# Editing an antibody Fv against ThiS

The target is the thiamine biosynthesis protein ThiS from a Candidatus Bathyarchaeota archaeon.

Target sequence: MSKEERIQPVKIIIPKNEKSLRNLLKENNVLIQVKNGHRIVLMEGKSLTDLDQVIPLGKKIVVISFSVLGGG

Starting Fv, with its heavy (H:) and light (L:) chains each numbered sequentially: VH: QVQLQQSGPEDVKPGASVKISCKASGYSSTSTYQVWNWVKQSPGKGLEWLAHIFEENYRNYNPSLKSRATLTVDKSSSTVYLELRSLTSEDSSVYYCARYDFGYYGSNSLYWGQGTTVTVSS VL: DIVMTQTPSSLPVSLGDQASISCRSSQSLLDSDGNNQLEWYLQKPGQSPKLLIYKASNRFSGVPDRFSGSGSGTDFTLKISRVEAEDLGIYYCFQNSRKLFTFGAGTKLELK

The two are predicted to dock like this:
């Protein structure tokens, strides 16, 4: 799998520019995982579901696989 | 090495509430994140996943709980709590907590509590 | 909810036998990261469950190599190459691919 070293169960994104959640996820190669329901997006402990919402510069978001929330 | 110690057995009446605790002791040297899960096992039945809590604020519950459960975590004491309300005889079970420690850098670890028996009887 | 169907419900064996346990899911467990999010647990009488296999085929730390997991998508198998007395108990498959997690009903591995 040529992408194994880029596939992390927890991905932290801190935007360098204000932009939509969709674009942040796409640039970080996790948009498909979120759209397919395999990952969730958290910001300040709250789930984000609107892909078109704008994420401010410097706000940390965490994109996490459901698999690590259930065990091994 | 981490060990999980659950609170002792509960004998309660229908309609009551219980709050089960699960406390971690020891150290984990490699993890950045912790998630707590609760699992139920009724007499003569298999395992049923109930709920998890991540980062104090992210919770998911099995719909079978019918909104009668609340998970909380106290990070200062490394203790998770499962509160079950409006108990019926169908809630008589052994309840297990499990904690999964994970992160970017190292091996992942899974710990289980010893189980807490809850008996609901009139 | 993803339904997990285990077969058989009971598997009588002699020590030294090969054992094979099947688990089927109502939906694919292959996630967008390329992992089959299927775990196998063993619960011995009076004990908490123990993780054996994660991501369908990876042995968890300390699990003997006589345990192997295989399968992809919706069909998964746990094999024990030579059953030992310590392997007796109830085996559960478990999916952690989606928001709501589910166990199979269990397979009791017991002596004939």
């Amino acid at each position: 799998m040529s992408k194994e070293e880029r596939i992390q169960p927890v991905k932290i994104i801190i935007p360098k520019n204000e932009k939509s959640l969709r674009n942040l996820l796409k640039e970080n190669n996790v948009l498909i995982q979120v759209k397919n329901g395999h990952r969730i997006v958290l910001m300040e402990g709250k789930s984000l579901t609107d892909l078109d919402q704008v994420i401010p510069l410097g706000k940390k978001i965490v994109v996490i696989s459901f698999s690590v929330l259930g065990g091994g | 090495q981490v060990q999980l110690q659950q609170s002792g057995p509960e004998d309660v009446k229908p309609g009551a509430s219980v709050k089960i605790s699960c406390k971690a002791s020891g150290y984990s040297s490699t993890s950045t994140y912790q998630v707590w899960n609760w699992v139920k096992q009724s007499p003569g039945k298999g395992l049923e996943w109930l709920a998890h809590i991540f980062e104090e604020n992210y919770r998911n519950y099995n719909p079978s709980l019918k909104s009668r459960a609340t998970l909380t975590v106290d990070k200062s004491s490394s203790t998770v709590y499962l509160e079950l309300r409006s108990l019926t005889s169908e809630d008589s079970s052994v309840y297990y907590c499990a904690r999964y420690d994970f992160g970017y850098y190292g091996s992942n670890s899974l710990y289980w509590g010893q189980g807490t028996t809850v008996t609901v009887s009139s | 909810d993803i339904v997990m169907t285990q077969t058989p419900s009971s598997l009588p064996v002699s020590l030294g036998d090969q054992a094979s346990i099947s688990c089927r899911s109502s939906q694919s467990l292959l996630d967008s990261d390329g992992n089959n999010q299927l775990e196998w647990y063993l619960q011995k009488p009076g004990q908490s469950p123990k993780l054996l296999i994660y991501k369908a085929s990876n042995r968890f730390s300390g699990v003997p190599d006589r345990f192997s997991g295989s399968g992809s998508g919706t069909d998964f198998t746990l094999k024990i190459s030579r059953v030992e007395a310590e392997d007796l108990g109830i085996y559960y498959c478990f999916q952690n691919s989606r928001k709501l997690f589910t166990f199979g009903a269990g397979t009791k591995l017991e002596l004939k």

All structures and binding outcomes here come from computation rather than measurement.

## Step 1: H:N60V/L:D33Q

H:Asn60 grazes target Phe66, while L:Asp33 hydrogen-bonds to target Gln33 and forms a salt bridge with Arg39. Computed binding goes down sharply, so the starting design remains the current lead. The variant cannot be placed reliably on the target. Glutamine may surrender the charge pairing without offering anything in return, but the valine could also be responsible.

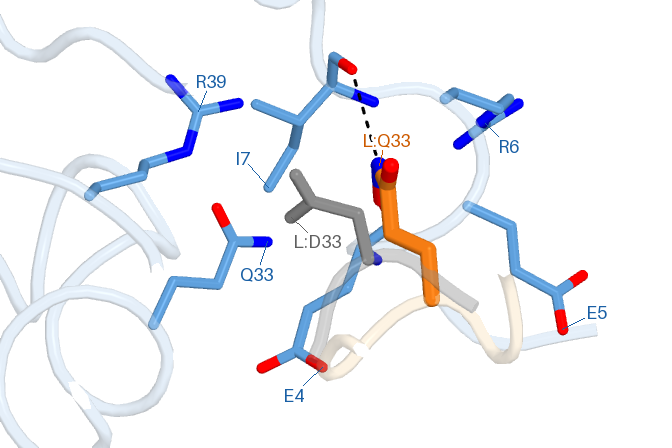
L:D33Q, with the old side chain gray, the new one orange, and target residues, including Gln33 and Arg39, blue. Throughout, dashed lines are the polar contacts of just the one model drawn; a bond that most other predictions lack is treated as absent in the text.

## Step 2: H:G103S/L:Q37N

H:Gly103 in CDR-H3 has no steady target contact, and L:Gln37 in CDR-L1 rests against target Ser67. The pair is predicted to boost binding and is carried forward. The shorter L:Asn37 still meets Ser67, H:Ser103 finds no lasting partner, and L:Phe94 loosens from target Gly70. These contacts do not explain the gain.

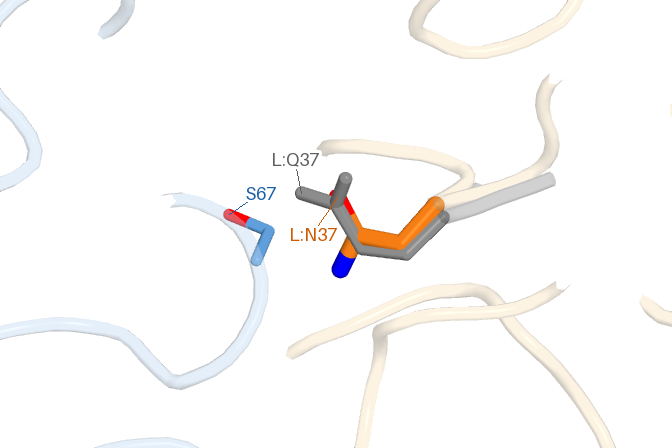
L:Q37N beside target Ser67.

## Step 3: H:N37D/L:F101M

H:Asn37 hydrogen-bonds to the backbone of target Leu69, and L:Phe101 lies against target Phe66, Leu69 and Gly70. The variant is predicted to bind far more weakly and is dropped. No dependable complex emerges. Aspartate lacks asparagine's hydrogen-bond donor and methionine lacks the flat ring, so either could unsettle the fit around Leu69.

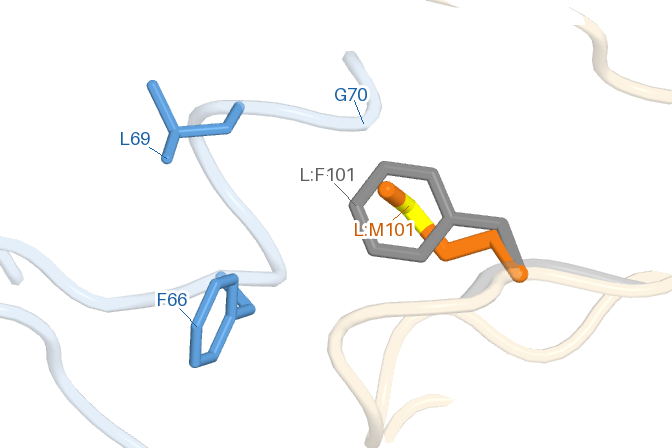
L:F101M overlaid on the earlier design's pose, with target Phe66, Leu69 and Gly70.

## Step 4: L:N37M/L:F94I

L:Asn37 contacts target Ser67, while L:Phe94 in CDR-L3 only brushes target Gly70. These edits are predicted to diminish binding greatly, and neither is kept. The new contacts are uncertain. A small amide may suit the target's serine better than methionine does, or the branched isoleucine may disturb the antibody's own packing.

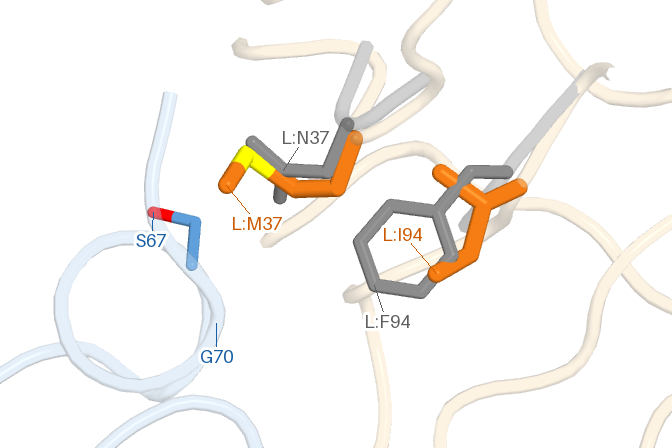
L:N37M/L:F94I overlaid on the earlier design's pose, with target Ser67 and Gly70.

## Step 5: H:N37S/H:F54I

H:Asn37 holds the backbone of target Leu69, and H:Phe54 in CDR-H2 covers target Leu42, Ile64 and Leu69. Computed binding goes down steeply, and the current lead stands. H:Ser37 merely skims Leu69 and Gly70, H:Ile54 misses Leu42, and L:Arg98 lets go of target His38. Both replacements probably have too little reach, although their effects cannot be separated.

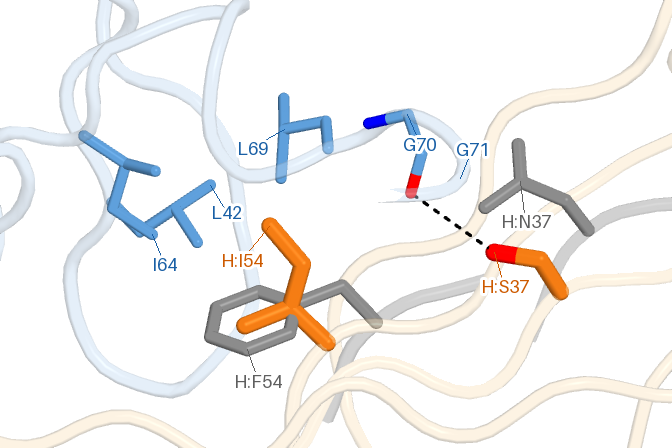
H:N37S/H:F54I with target Leu42, Ile64, Leu69 and Gly70.

## Step 6: H:Y33L/H:Y105W

H:Tyr33 in CDR-H1 makes only glancing contact with target Val10, Ile12 and Lys60, as H:Tyr105 does with target Gln8. The variant is predicted to bind more tightly and becomes the current lead. H:Leu33 settles against Val10, while H:Trp105 stays marginal. A closer aliphatic fit at Val10 may outweigh the contacts lost between H:Tyr58 and target Ser47 and between H:Phe102 and target Ile64.

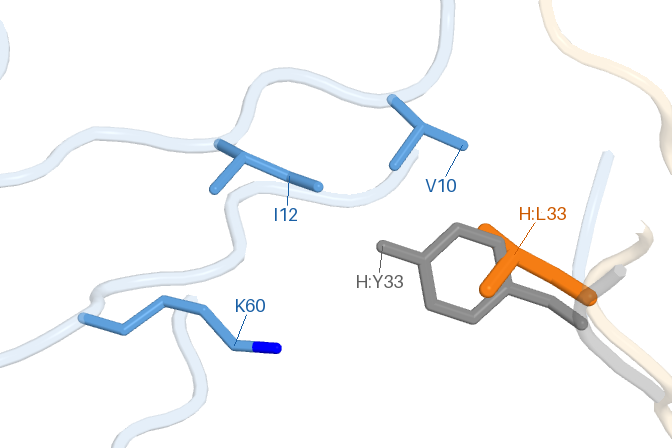
H:Y33L with target Val10, Ile12 and Lys60.

## Step 7: H:V35G/L:R98G

H:Val35 touches target Leu69, and L:Arg98 lies along target His38 and hydrogen-bonds to it. The two glycines are predicted to diminish binding severely and are discarded. The model gives no trustworthy arrangement. Glycine removes both side chains and frees the backbone, which could make the binding site harder to organize.

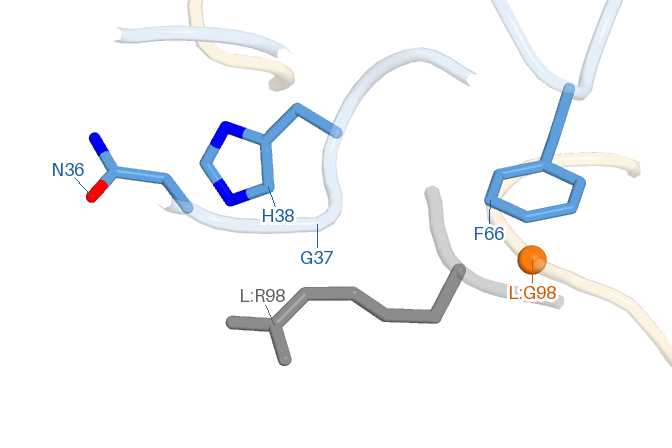
L:R98G with target Asn36, Gly37, His38 and Phe66.

## Step 8: H:W105Y/L:D33Y

H:Trp105, here returned to tyrosine, grazes target Gln8. L:Asp33 contacts target Ile7, hydrogen-bonds to Gln33 and pairs with Arg39. Computed binding goes up, and both edits enter the current lead.

H:Tyr105 has no steady contact, but L:Tyr33 spreads across target Ile7, Gln33 and Gly72 and hydrogen-bonds to the Asn29 backbone. The pose shifts: H:Val35, H:Asn37 and H:His52 release target Leu69, while H:Thr32 gains Val10, H:Leu33 gains Ile64 and H:His52 gains Phe66. The ring's broad surface and this new fit plausibly repay the lost salt bridge.

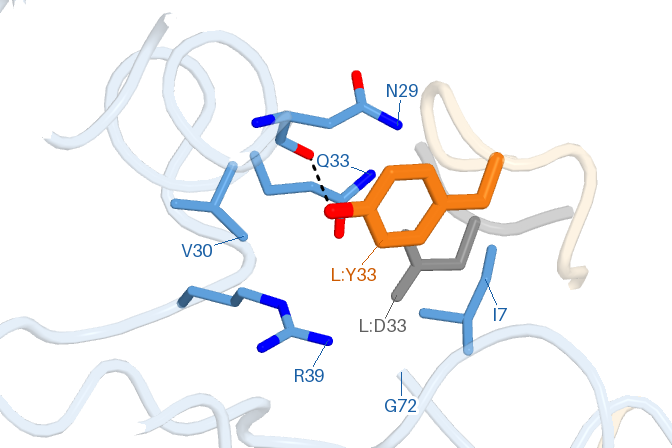
L:D33Y with target Ile7, Asn29, Gln33, Arg39 and Gly72.

## Step 9: H:N108L/L:S97T

H:Asn108 lightly contacts target Val68, Leu69 and Gly70, and the backbone of L:Ser97 hydrogen-bonds to target His38. This design is predicted to bind much more weakly and is set aside. H:Leu108 leans on Leu69, and L:Thr97 meets His38 without the bond. Despite some gains elsewhere, H:Thr32, H:Phe102 and H:Tyr104 lose target Val10, Pro9 and Gln8, respectively, which may cost more than the added packing returns.

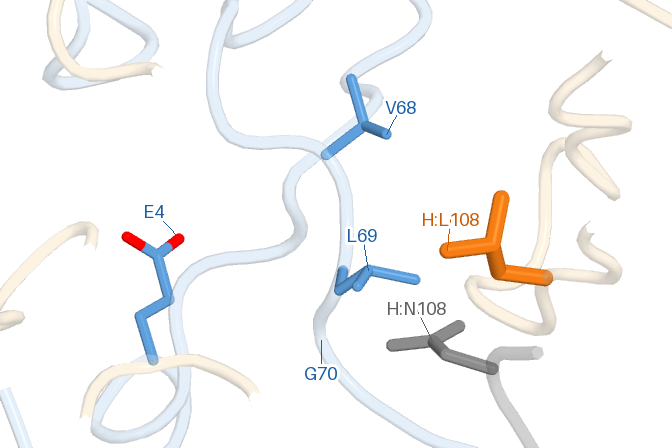
H:N108L with target Val68, Leu69 and Gly70.

## Step 10: H:L33N/L:K99E

H:Leu33 spans target Val10 and Ile64, while L:Lys99 lies against target Phe66. Computed binding goes far down, leaving the current lead in place. With no reliable structure, the cause is uncertain. Asparagine is probably too polar for that hydrophobic patch, and glutamate puts a shorter, negative side chain where lysine meets an aromatic ring.

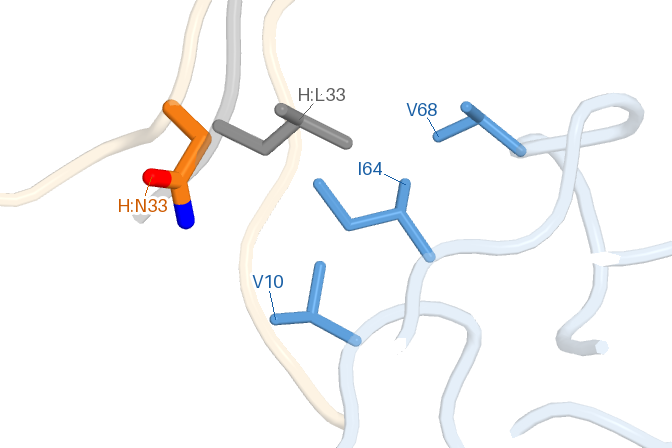
H:L33N overlaid on the earlier design's pose, with target Val10, Ile64 and Val68.

## Step 11: H:T32G/L:R98N

H:Thr32 sits against target Val10, and L:Arg98 hydrogen-bonds to the backbone of target Asn36. The pair is predicted to diminish binding and is not kept. H:Gly32 has no steady contact, L:Asn98 just reaches target Gly37 and Phe66, and H:Tyr104 loses its bond to the Val10 backbone. Shortening both residues appears to loosen two separate parts of the interface.

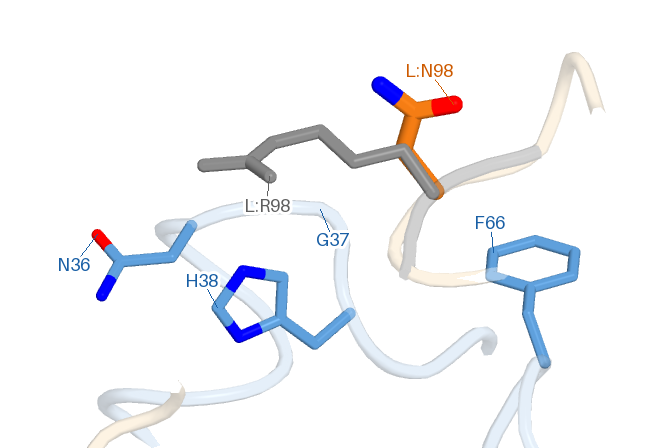
L:R98N with target Asn36, Gly37, His38 and Phe66.

## Step 12: H:Y100W/H:F102L

In CDR-H3, H:Tyr100 contacts target Leu69, and H:Phe102 covers target Gln8, Pro9 and Val10. The result is predicted to bind far more weakly, so the current lead stays. Both new residues reach target Val68, but H:Leu102 gives up Gln8 and Pro9. H:Thr32 also loses Val10, and H:Tyr104 loses Gln8 and its bond to the Val10 backbone. The weaker hold on this stretch is a likely cause.

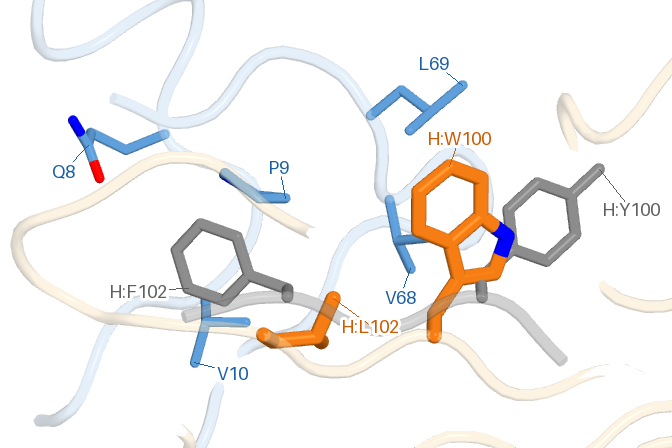
H:Y100W/H:F102L with target Gln8, Pro9, Val10, Val68 and Leu69.

## Step 13: L:Y54R/L:F101H

The framework residue L:Tyr54 rests on target Leu69 and Gly70, and L:Phe101 meets target Phe66. Computed binding goes down heavily, and both edits are dropped. The complex cannot be modelled with confidence. Charged arginine and polar histidine may be poor partners for these largely nonpolar surfaces.

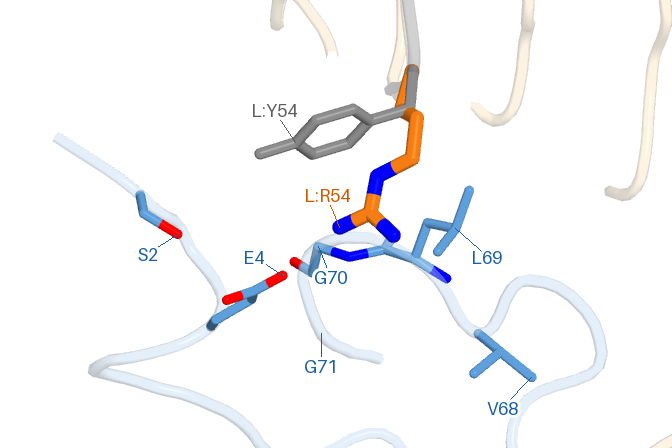
L:Y54R overlaid on the earlier design's pose, with target residues including Leu69 and Gly70.

## Step 14: L:Y33F/L:N35R

L:Tyr33 contacts target Ile7, Gln33 and Gly72 and bonds to the Asn29 backbone, while L:Asn35 bonds to the Gly72 backbone. Computed binding is essentially unchanged, and the current lead is retained. L:Phe33 keeps only Ile7 and Gln33, and L:Arg35 now touches Ile7 and bonds to the target's Gly70 backbone. Either the tyrosine hydroxyl matters little or the arginine compensates for its loss.

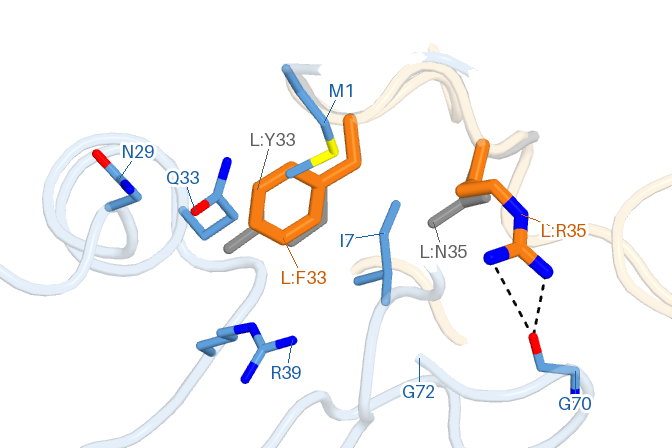
L:Y33F/L:N35R with target Ile7, Asn29, Gln33, Gly70 and Gly72.

## Step 15: H:N108S/L:S97L

H:Asn108 skims target Val68 to Gly70, and L:Ser97 bonds through its backbone to target His38. These edits are predicted to diminish binding and are left behind. H:Ser108 has no steady partner, L:Leu97 touches His38 without the bond, and contacts at target Val10 weaken. As in step 9, extra bulk at L:97 may displace the backbone, though H:108 changes both times too.

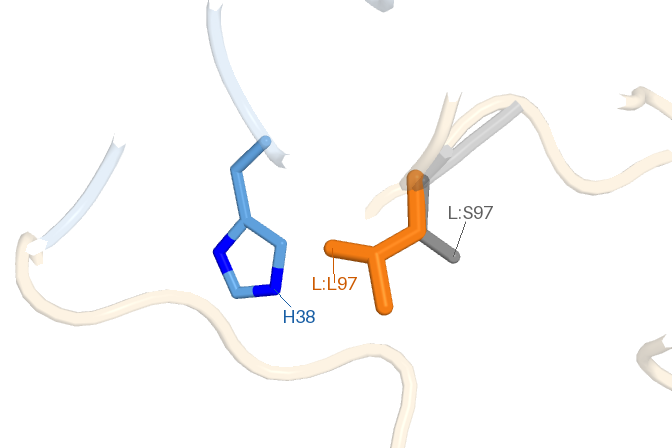
L:S97L beside target His38.

## Step 16: H:V35A/L:Y33D

H:Val35 now only brushes target Val68, while L:Tyr33 engages target Ile7, Asn29, Gln33 and Gly72. The variant is predicted to bind more weakly and is not adopted. L:Asp33 regains its salt bridge to target Arg39, and the pose shifts, bringing H:Ala35, H:Asn37 and H:Phe54 onto target Leu69. The heavy-chain contacts gained in step 8 disappear, suggesting that the residue at L:33 helps select the pose.

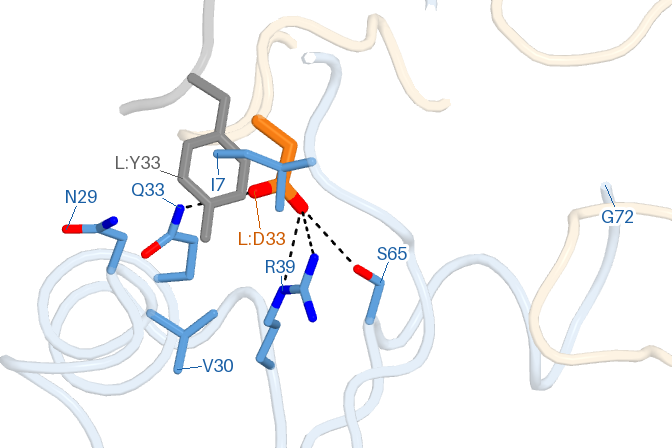
L:Y33D with target Ile7, Asn29, Gln33, Arg39 and Gly72.

## The final design

The best design is the one from step 8. It carries H:Y33L/H:G103S/L:D33Y/L:Q37N and is predicted to bind far more tightly than the start, with a confidently modelled interface.

Final sequence: VH: QVQLQQSGPEDVKPGASVKISCKASGYSSTSTLQVWNWVKQSPGKGLEWLAHIFEENYRNYNPSLKSRATLTVDKSSSTVYLELRSLTSEDSSVYYCARYDFSYYGSNSLYWGQGTTVTVSS VL: DIVMTQTPSSLPVSLGDQASISCRSSQSLLDSYGNNNLEWYLQKPGQSPKLLIYKASNRFSGVPDRFSGSGSGTDFTLKISRVEAEDLGIYYCFQNSRKLFTFGAGTKLELK

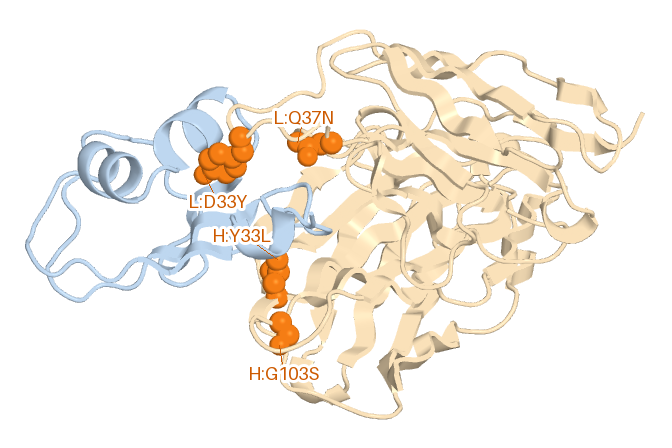
The final complex, with the target pale blue, the binder pale orange and side chains that differ from the start as orange spheres.

## What this target wants from a binder

The predictions favor nonpolar cover for the target's hydrophobic patches: leucine at H:33 against Val10 and Ile64, aromatic rings at H:102 and H:104 along Gln8 to Val10, and rings at H:54, H:58 and L:101 around Phe66. H:Tyr100 and L:Tyr54 meet target Leu69.

They also favor an aromatic residue at L:33 against target Ile7 and Gln33, even at the price of a salt bridge. Polar residues supply hydrogen bonds: L:Asn37, L:Asn96 and L:Lys55 to target Ser67, the L:Ser97 backbone to His38, and the long L:Arg98 to Asn36.

The predictions argue against glycine at contact sites, polar replacements on hydrophobic patches, shorter residues at L:98, bulkier ones at L:97, and loss of the phenylalanines at H:54, H:102 or L:101. Because every step combines two edits, each single-position preference remains an inference.